Scientist: The target is a GCN5 family acetyltransferase from Pseudomonadota: MHTIRHSERKDIEQIRQLYAEPSNYSATLQGPHPSTELWEARLSQNNAGAISLVAVSGEEILGQLGLHIEQNPRRKHVAAIGMGVKTNARRQGVGDALMLAAIEIAEQWQAISRIELSVYTDNLAALALYEKHGFIKEGLCKNYAFKNGQYVDVYMMARCKTA

The starting minibinder is: MKILKEGEVKEITWEEALKLVEEYAEELKKEDPSYKLFLLLLDNTENYILYALHIYNDDGETYTFYAILKKGEKGKVYFSDSDETIDEILKRL

Folding the sequences together gives this model.
């Protein structure tokens, strides 16, 4: 059984290594790949609206999800997701578990009614995961990011809590 | 198979709550082996720990159970499948 919990300071090195995998740092972070010091600052500071979840098995971190609640009073019903799953832990339900945990926290405990994300148009596994969890494509952003010497497109997707 | 009546709160051990949910998940797997169980630690405060136990399948069908461990009262949880009931209990802690 996988456990989903809030990340702790002791998790920083494993989270950094997770996002050092090519399939993760190009898909979930839009800036330069952050150093250990940047992850330490993100996780050890009280950042308003930032929630960081890890999927663990024993001492091993299999995935991470960031849930970022909008701080503008007119948008505080909105959150954004970024996530990564360890390559050797794929197809074990880690992405599903992280997504369900994020949705639970957002919709049932944080009064979020709109969850947003962006995903590369060629990331079919992530698209399938998000569509399974009720995310709908809302737009195509052309040349959204630079990856492997080429500009790549993303879908902007959202899940809206129904009535 | 039913492990809670509507709105019911059981005061049981964490081990008993986990066992009930694990057995329920195993029964669900008999009809759909894609069901999986995971544990979510929702909140860890000075006064309590709040757990969610999620069972879900490949089609997105989900069953959720909650357990509140009141700190200082080891061995017992308030166990329910109602987030509204859980929220009412938490307001009193």
């Amino acid at each position: 059984m996988h456990t989903i919990r809030h990340s702790e300071r002791k998790d920083i090195e494993q989270i950094r290594q997770l996002y050092a995998e090519p399939s993760n740092y190009s898909a979930t972070l839009q800036g330069p790949h952050p150093s250990t010091e940047l992850w330490e600052a993100r996780l050890s500071q009280n950042n308003a609206g930032a929630i960081s979840l890890v999927a663990v098995s024993g001492e091993e971190i299999l995935g991470q999800l960031g849930l970022h609640i909008e701080q503008n009073p007119r948008r505080k019903h909105v959150a954004a997701i970024g996530m990564g799953v360890k390559t050797n832990a794929r197809r074990q339900g880690v992405g599903d578990a992280l997504m369900l945990a994020a949705i639970e926290i957002a919709e049932q405990w944080q009064a979020i009614s709109r969850i947003e994300l962006s995903v590369y148009t060629d990331n079919l596994a992530a698209l399938a995961l998000y569509e399974k969890h009720g995310f709908i494509k809302e737009g195509l952003c052309k040349n959204y990011a630079f990856k492997n010497g080429q500009y790549v497109d993303v879908y902007m997707m959202a899940r809206c809590k129904t009535a | 198979m039913k492990i809670l009546k509507e709105g019911e709160v059981k005061e049981i051990t964490w081990e008993e709550a986990l066992k009930l949910v694990e057995e329920y998940a195993e029964e669900l797997k008999k009809e759909d082996p894609s069901y999986k169980l995971f544990l979510l630690l929702l909140d860890n405060t000075e006064n309590y720990i709040l757990y969610a136990l999620h069972i879900y399948n490949d089609d997105g069908e989900t069953y959720t159970f909650y357990a509140i461990l009141k700190k200082g009262e080891k061995g017992k949880v308030y166990f329910s499948d109602s987030d509204e009931t859980i929220d009412e209990i938490l307001k009193r802690l």

Colleague: All structures and binding effects here are model predictions, not experimental findings.

Scientist: Is there any binding benefit from L42I in the binder?

Colleague: Yes, a predicted benefit. On strand 2, leucine touches the target's I105 and W109. Isoleucine keeps W109, while the binder's L40 takes up I105. Branching closer to the backbone may let these hydrophobic neighbours fit together better. This mutant becomes the template, the design that further mutations build on.

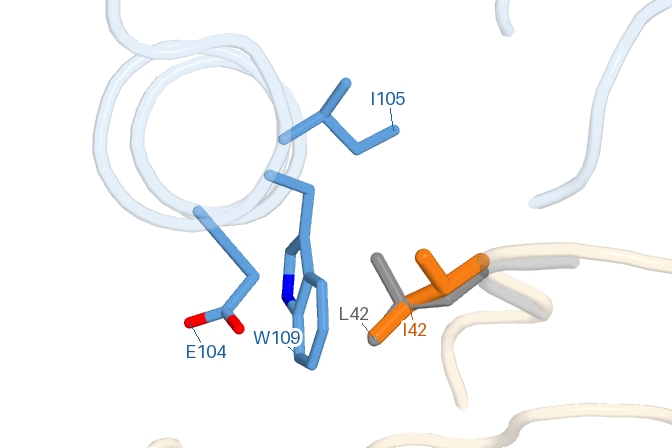
L42I beside target E104, I105 and W109, with the old side chain gray, the new one orange and target residues blue. Dashes in these pictures mark polar contacts in a single prediction; the discussion ignores those that don't recur across predictions.

Scientist: Relative to the template, is the mutant with L40I and L90F a tighter or a looser binder?

Colleague: Far looser, by prediction. I40 on strand 2 keeps the target's I4 and A101 but loses E104 and I105, and binder Y56 loses its hydrogen bond to target G93. On helix 2, F90 meets target W109 as leucine does. Shorter reach at position 40 is a plausible cause, though neither mutation is isolated.

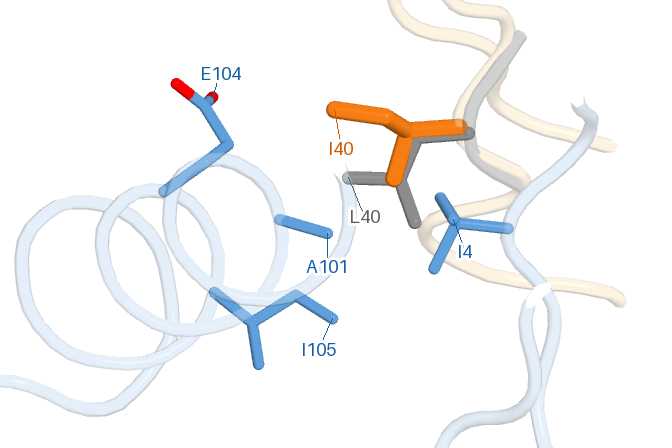
L40I beside target I4, A101, E104 and I105.

Scientist: Tell me if L90R compromises binding.

Colleague: No, predicted binding is intact. Arginine only grazes target W109, which leucine rests against. Binder I86 also loses that ring, but binder D87 gains contact with it, perhaps compensating. The template stays.

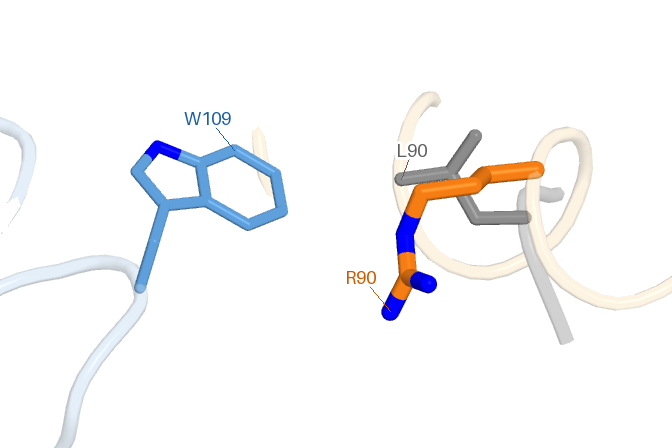
L90R beside target W109.

Scientist: Frankly, are Y56F and D83S bad news for binding?

Colleague: No, good news: predicted binding rises sharply. On strand 3, F56 gives up tyrosine's hydrogen bond to the target's G93 backbone, but lies against G93 and A97 as well as D96 and L100. Nearby, binder K36 gains target Q92 and G93, and binder F38 gains target V94. On helix 2, S83 hydrogen-bonds to target Q108, which aspartate hardly reaches. Closer seating without the tyrosine hydroxyl and the new bond may each help. Both mutations enter the template.

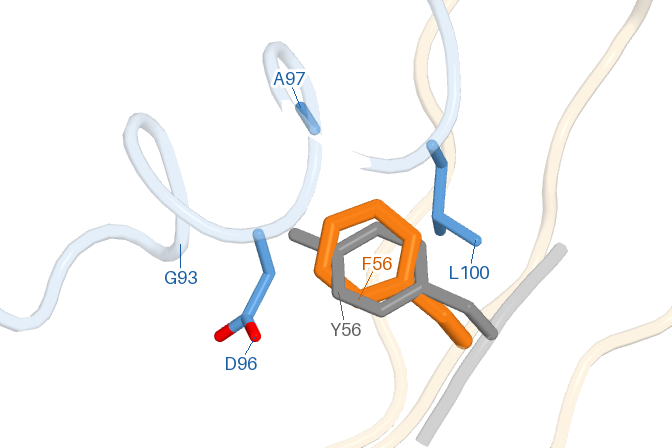
Y56F beside target G93, D96, A97 and L100.

Scientist: Should K36Y be avoided?

Colleague: Yes, predicted binding drops steeply. Lysine on strand 2 lies along the target's Q92 and G93, whereas tyrosine only brushes H2 and Q92. Binder F38 also loses target V94. The bulky ring seems unable to settle against this patch.

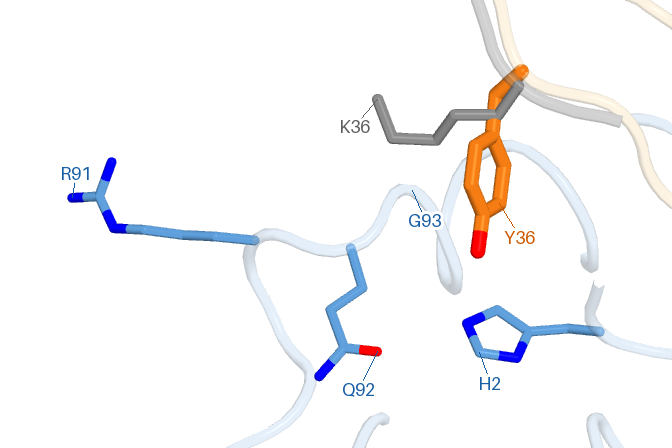
K36Y beside target H2, R91, Q92 and G93.

Scientist: How would binding shift if the binder took on I42L and T62V?

Colleague: It is expected to weaken. L42 adds the target's E104 and I105 to its W109 contact, while position 62 on strand 4 touches target L100 either way. Extra contacts need not mean a better fit. The result agrees with the earlier preference for I42, though T62V may contribute.

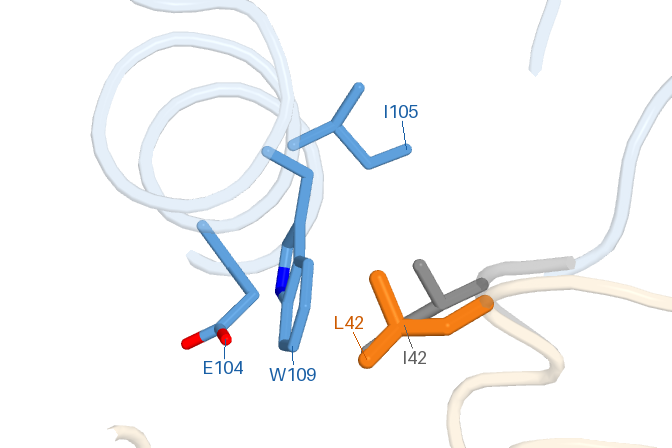
I42L beside target E104, I105 and W109.

Scientist: Does H54Y bring any binding benefit?

Colleague: None. It's a large predicted liability. Histidine on strand 3 touches the target's L100 and E104 and hydrogen-bonds to E104. Tyrosine keeps the contacts without the bond. That loss alone may not explain the drop; the longer, hydroxyl-tipped side chain could be hard to accommodate.

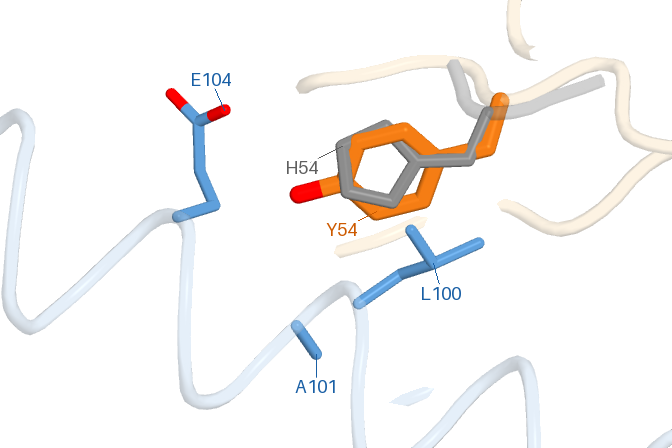
H54Y beside target L100, A101 and E104.

Scientist: With F38H and H54R, is the binder tighter or looser than the template?

Colleague: Much looser in the model. F38 on strand 2 spans the target's H2, I4, V94 and A97, but histidine keeps only A97. R54 stays against target L100 and forms a salt bridge with E104, while binder K36 and F56 both lose target G93. Lost hydrophobic coverage may outweigh the charge pairing, or arginine may itself fit poorly.

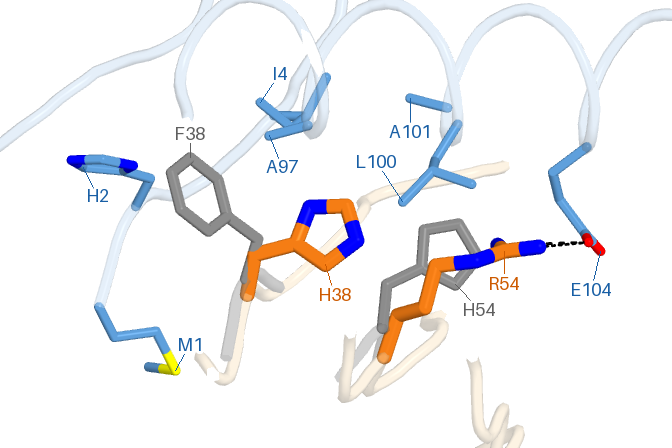
F38H and H54R beside target residues including H2, I4, A97, L100 and E104.

Scientist: Tell me whether L41V with D87K compromises binding.

Colleague: It doesn't; the pair strengthens predicted binding. V41 keeps leucine's backbone hydrogen bond to target I4 and its contact with R5, and valine generally suits a strand. On helix 2, D87 scarcely reaches target W109, whereas K87 lies against that ring and hydrogen-bonds to the side chain and backbone of target Q108. Either mutation could supply the gain, and both join the template.

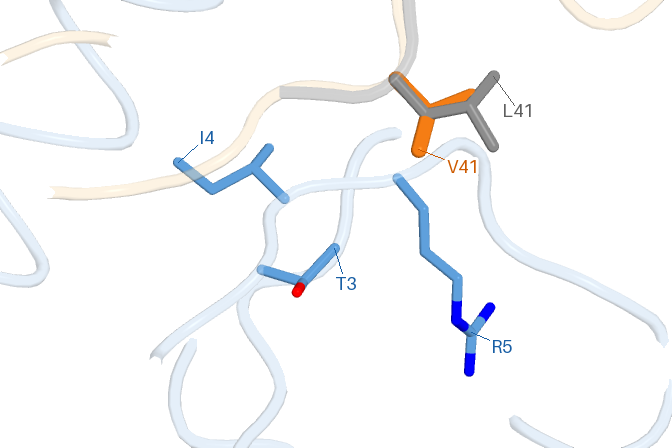
L41V beside target T3, I4 and R5.

Scientist: Plainly put, is K36H bad news?

Colleague: No, the prediction is neutral. Histidine loses target G93 but stays against Q92 and hydrogen-bonds to its backbone, while binder F38 picks up G93. That looks like an even trade, and the template keeps lysine.

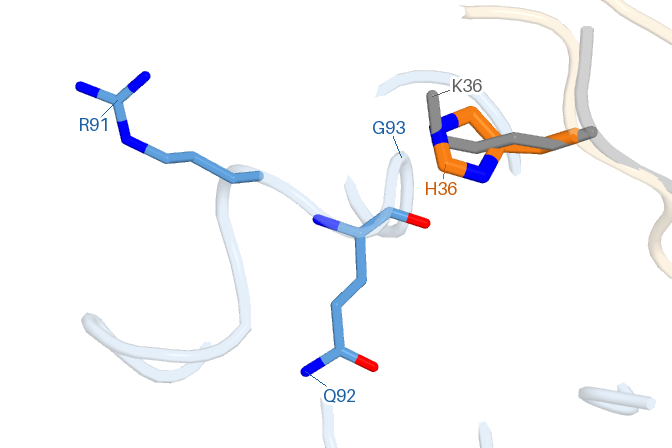
K36H beside target R91, Q92 and G93.

Scientist: Should G60I with E84P be avoided?

Colleague: Not necessarily; the pair is modelled as neutral. On strand 4, glycine only skims target K132, while isoleucine reaches D96, K132 and H133. P84 on helix 2 drops a faint contact with target Q108. Binder F56 loses target G93, binder T62 loses target L100, and binder K87 loses its bond to the target's Q108 side chain. Gains and losses may cancel, and neither mutation is kept.

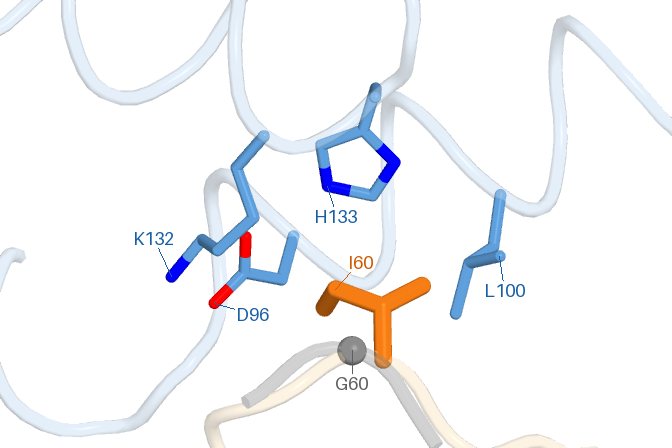
G60I beside target D96, L100, K132 and H133.

Scientist: How would binding shift with K36R and V41I?

Colleague: It is predicted to stay about level. Arginine preserves lysine's contacts with the target's Q92 and G93 and adds hydrogen bonds to the R91 and Q92 backbone. I41 retains the backbone bond to target I4 and the R5 contact, and adds T3. These conservative changes seem simply tolerated, so the template stands.

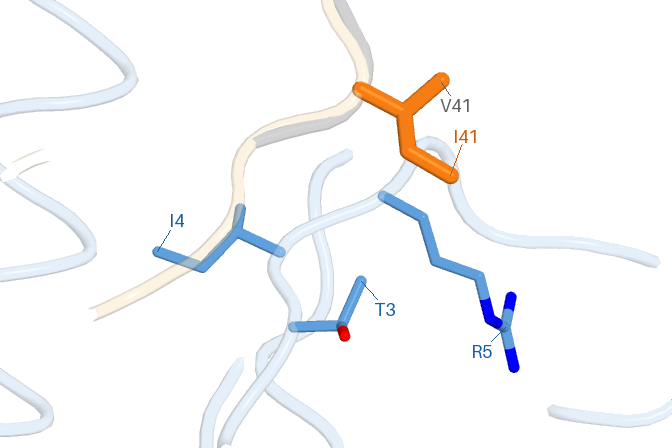
V41I beside target T3, I4 and R5.

Scientist: Any binding benefit from L37F with L40G?

Colleague: None. The computed penalty is large. On strand 2, F37 has little of leucine's contact with target M1. Glycine removes the side chain spanning the target's I4, A101, E104 and I105, leaving a faint touch on I4. Binder H54 also loses its bond to target E104. An unfilled hydrophobic space probably matters, although F37 may share the blame.

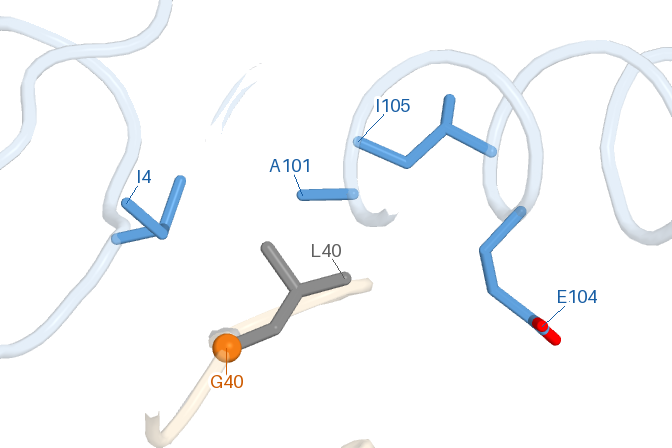
L40G beside target I4, A101, E104 and I105.

Scientist: Is the mutant with L39I and K87S tighter or looser than the template?

Colleague: Neither; predicted affinity roughly matches. I39 on strand 2 loses target T3 but keeps M1 and the backbone bonds to H2 and I4. S87 gives up the bonds to target Q108 and most contact with W109, which suggests that lysine's interactions are dispensable, at least alongside I39. The template is unchanged.

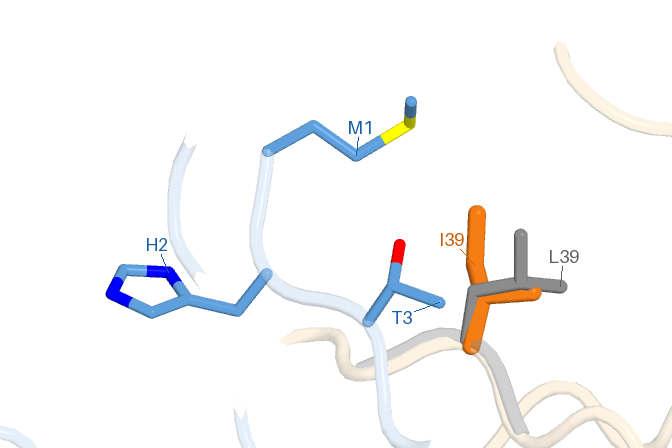
L39I beside target M1, H2 and T3.

Scientist: Tell me if L40Q with T64D compromises binding.

Colleague: Yes, severely, according to the prediction. Of leucine's target contacts, Q40 keeps only A101. D64 on strand 4 loses threonine's slight contact with target E104. The binder shifts position, and its K36 leaves target Q92 and G93. A polar amide may suit the hydrophobic patch poorly, and aspartate may repel E104.

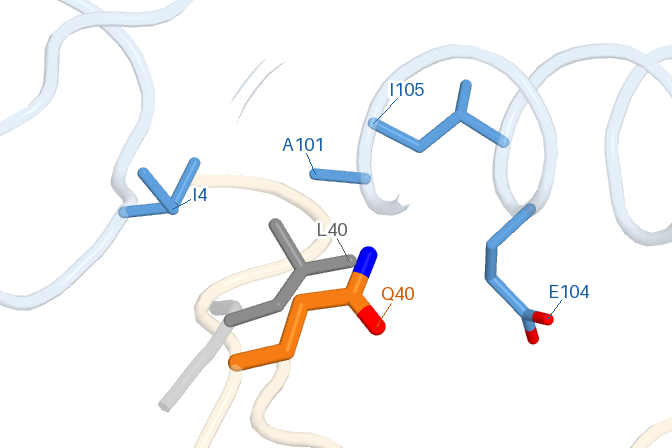
L40Q beside target I4, A101, E104 and I105.

Scientist: Honestly, is H54F bad news for binding?

Colleague: No, it's neutral news in the model. Phenylalanine loses the hydrogen bond to target E104, but still touches L100 and E104 and adds A101. So the bond appears replaceable, and tyrosine's trouble here probably comes from its hydroxyl. The template retains H54.

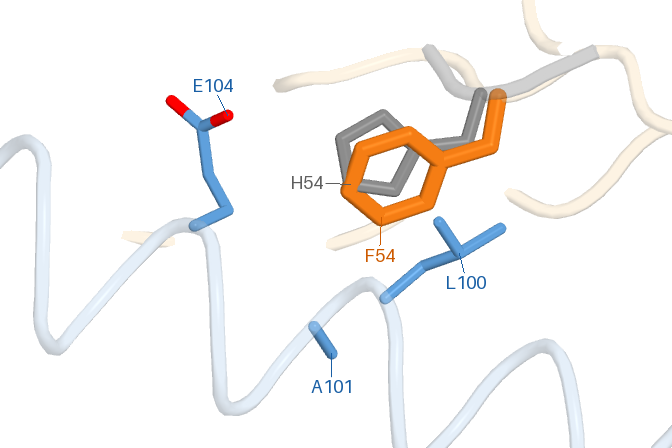
H54F beside target L100, A101 and E104.

Scientist: Should L40R with F56S be avoided?

Colleague: Yes, predicted binding falls a long way. The binder cannot be placed reliably, so there are no new contacts to interpret. In the template, L40 covers target I4, A101 and I105, and F56 covers target A97 and L100. Adding charge at one site and removing the ring at the other plausibly undermines both.

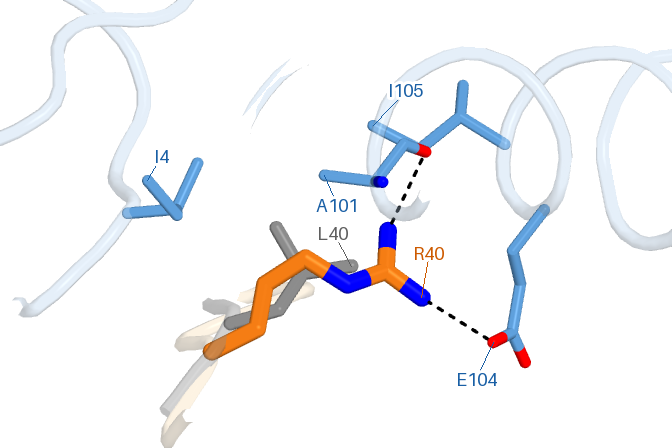
L40R beside target I4, A101, E104 and I105.

Scientist: How would binding shift if the binder took on L40Y and L50V?

Colleague: It would weaken, by prediction. Y40 keeps leucine's target partners, and V50 on strand 3 still meets target W109. However, binder Y66 loses W109, and binder K87 trades its bond to the target's Q108 side chain for simple contact. The changed side-chain sizes may disturb the surrounding fit. Neither mutation is kept.

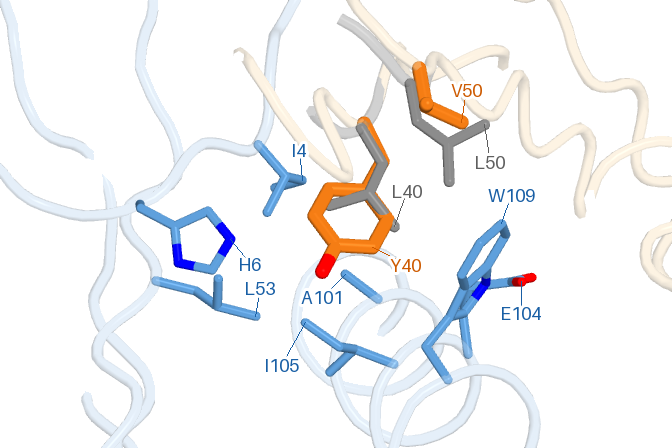
L40Y and L50V beside target residues including I4, A101, E104, I105 and W109.

Scientist: Which design comes out best overall?

Colleague: The template carrying L41V, L42I, Y56F, D83S and D87K. It has a confidently modelled interface and is predicted to bind far better than the start.

Its sequence is: MKILKEGEVKEITWEEALKLVEEYAEELKKEDPSYKLFLLVIDNTENYILYALHIFNDDGETYTFYAILKKGEKGKVYFSDSSETIKEILKRL

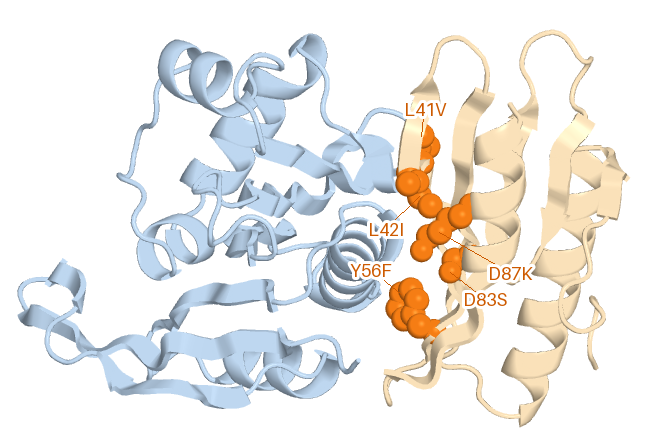
The whole final complex, with the target pale blue, the binder pale orange and side chains that differ from the start as orange spheres.

Scientist: What does this target want from a binder?

Colleague: The predictions favor a strand that pairs with the target's N-terminal segment, alongside a hydrophobic face covering the neighbouring helix. Binder positions 39, 41 and 42 make backbone hydrogen bonds to target H2, I4 and H6. Aliphatic side chains suit them, with isoleucine preferred over leucine at 42. Binder L40 bridges the target's strand and helix, and every mutant replacing it fares worse, though each carries a second mutation. Phenylalanines at binder positions 38 and 56 cover the surface around target A97.

Around target W109, the favored binder offers I42, L50, Y66, I86 and L90, although 90 tolerates arginine. Its S83 and K87 hydrogen-bond to target Q108, but neither is shown to help alone. Binder position 36 accepts lysine, arginine or histidine, and 54 accepts histidine or phenylalanine.

The predictions argue against tyrosine at binder position 36 or 54, and against combinations that replace L40 or put polar side chains in place of F38 or F56.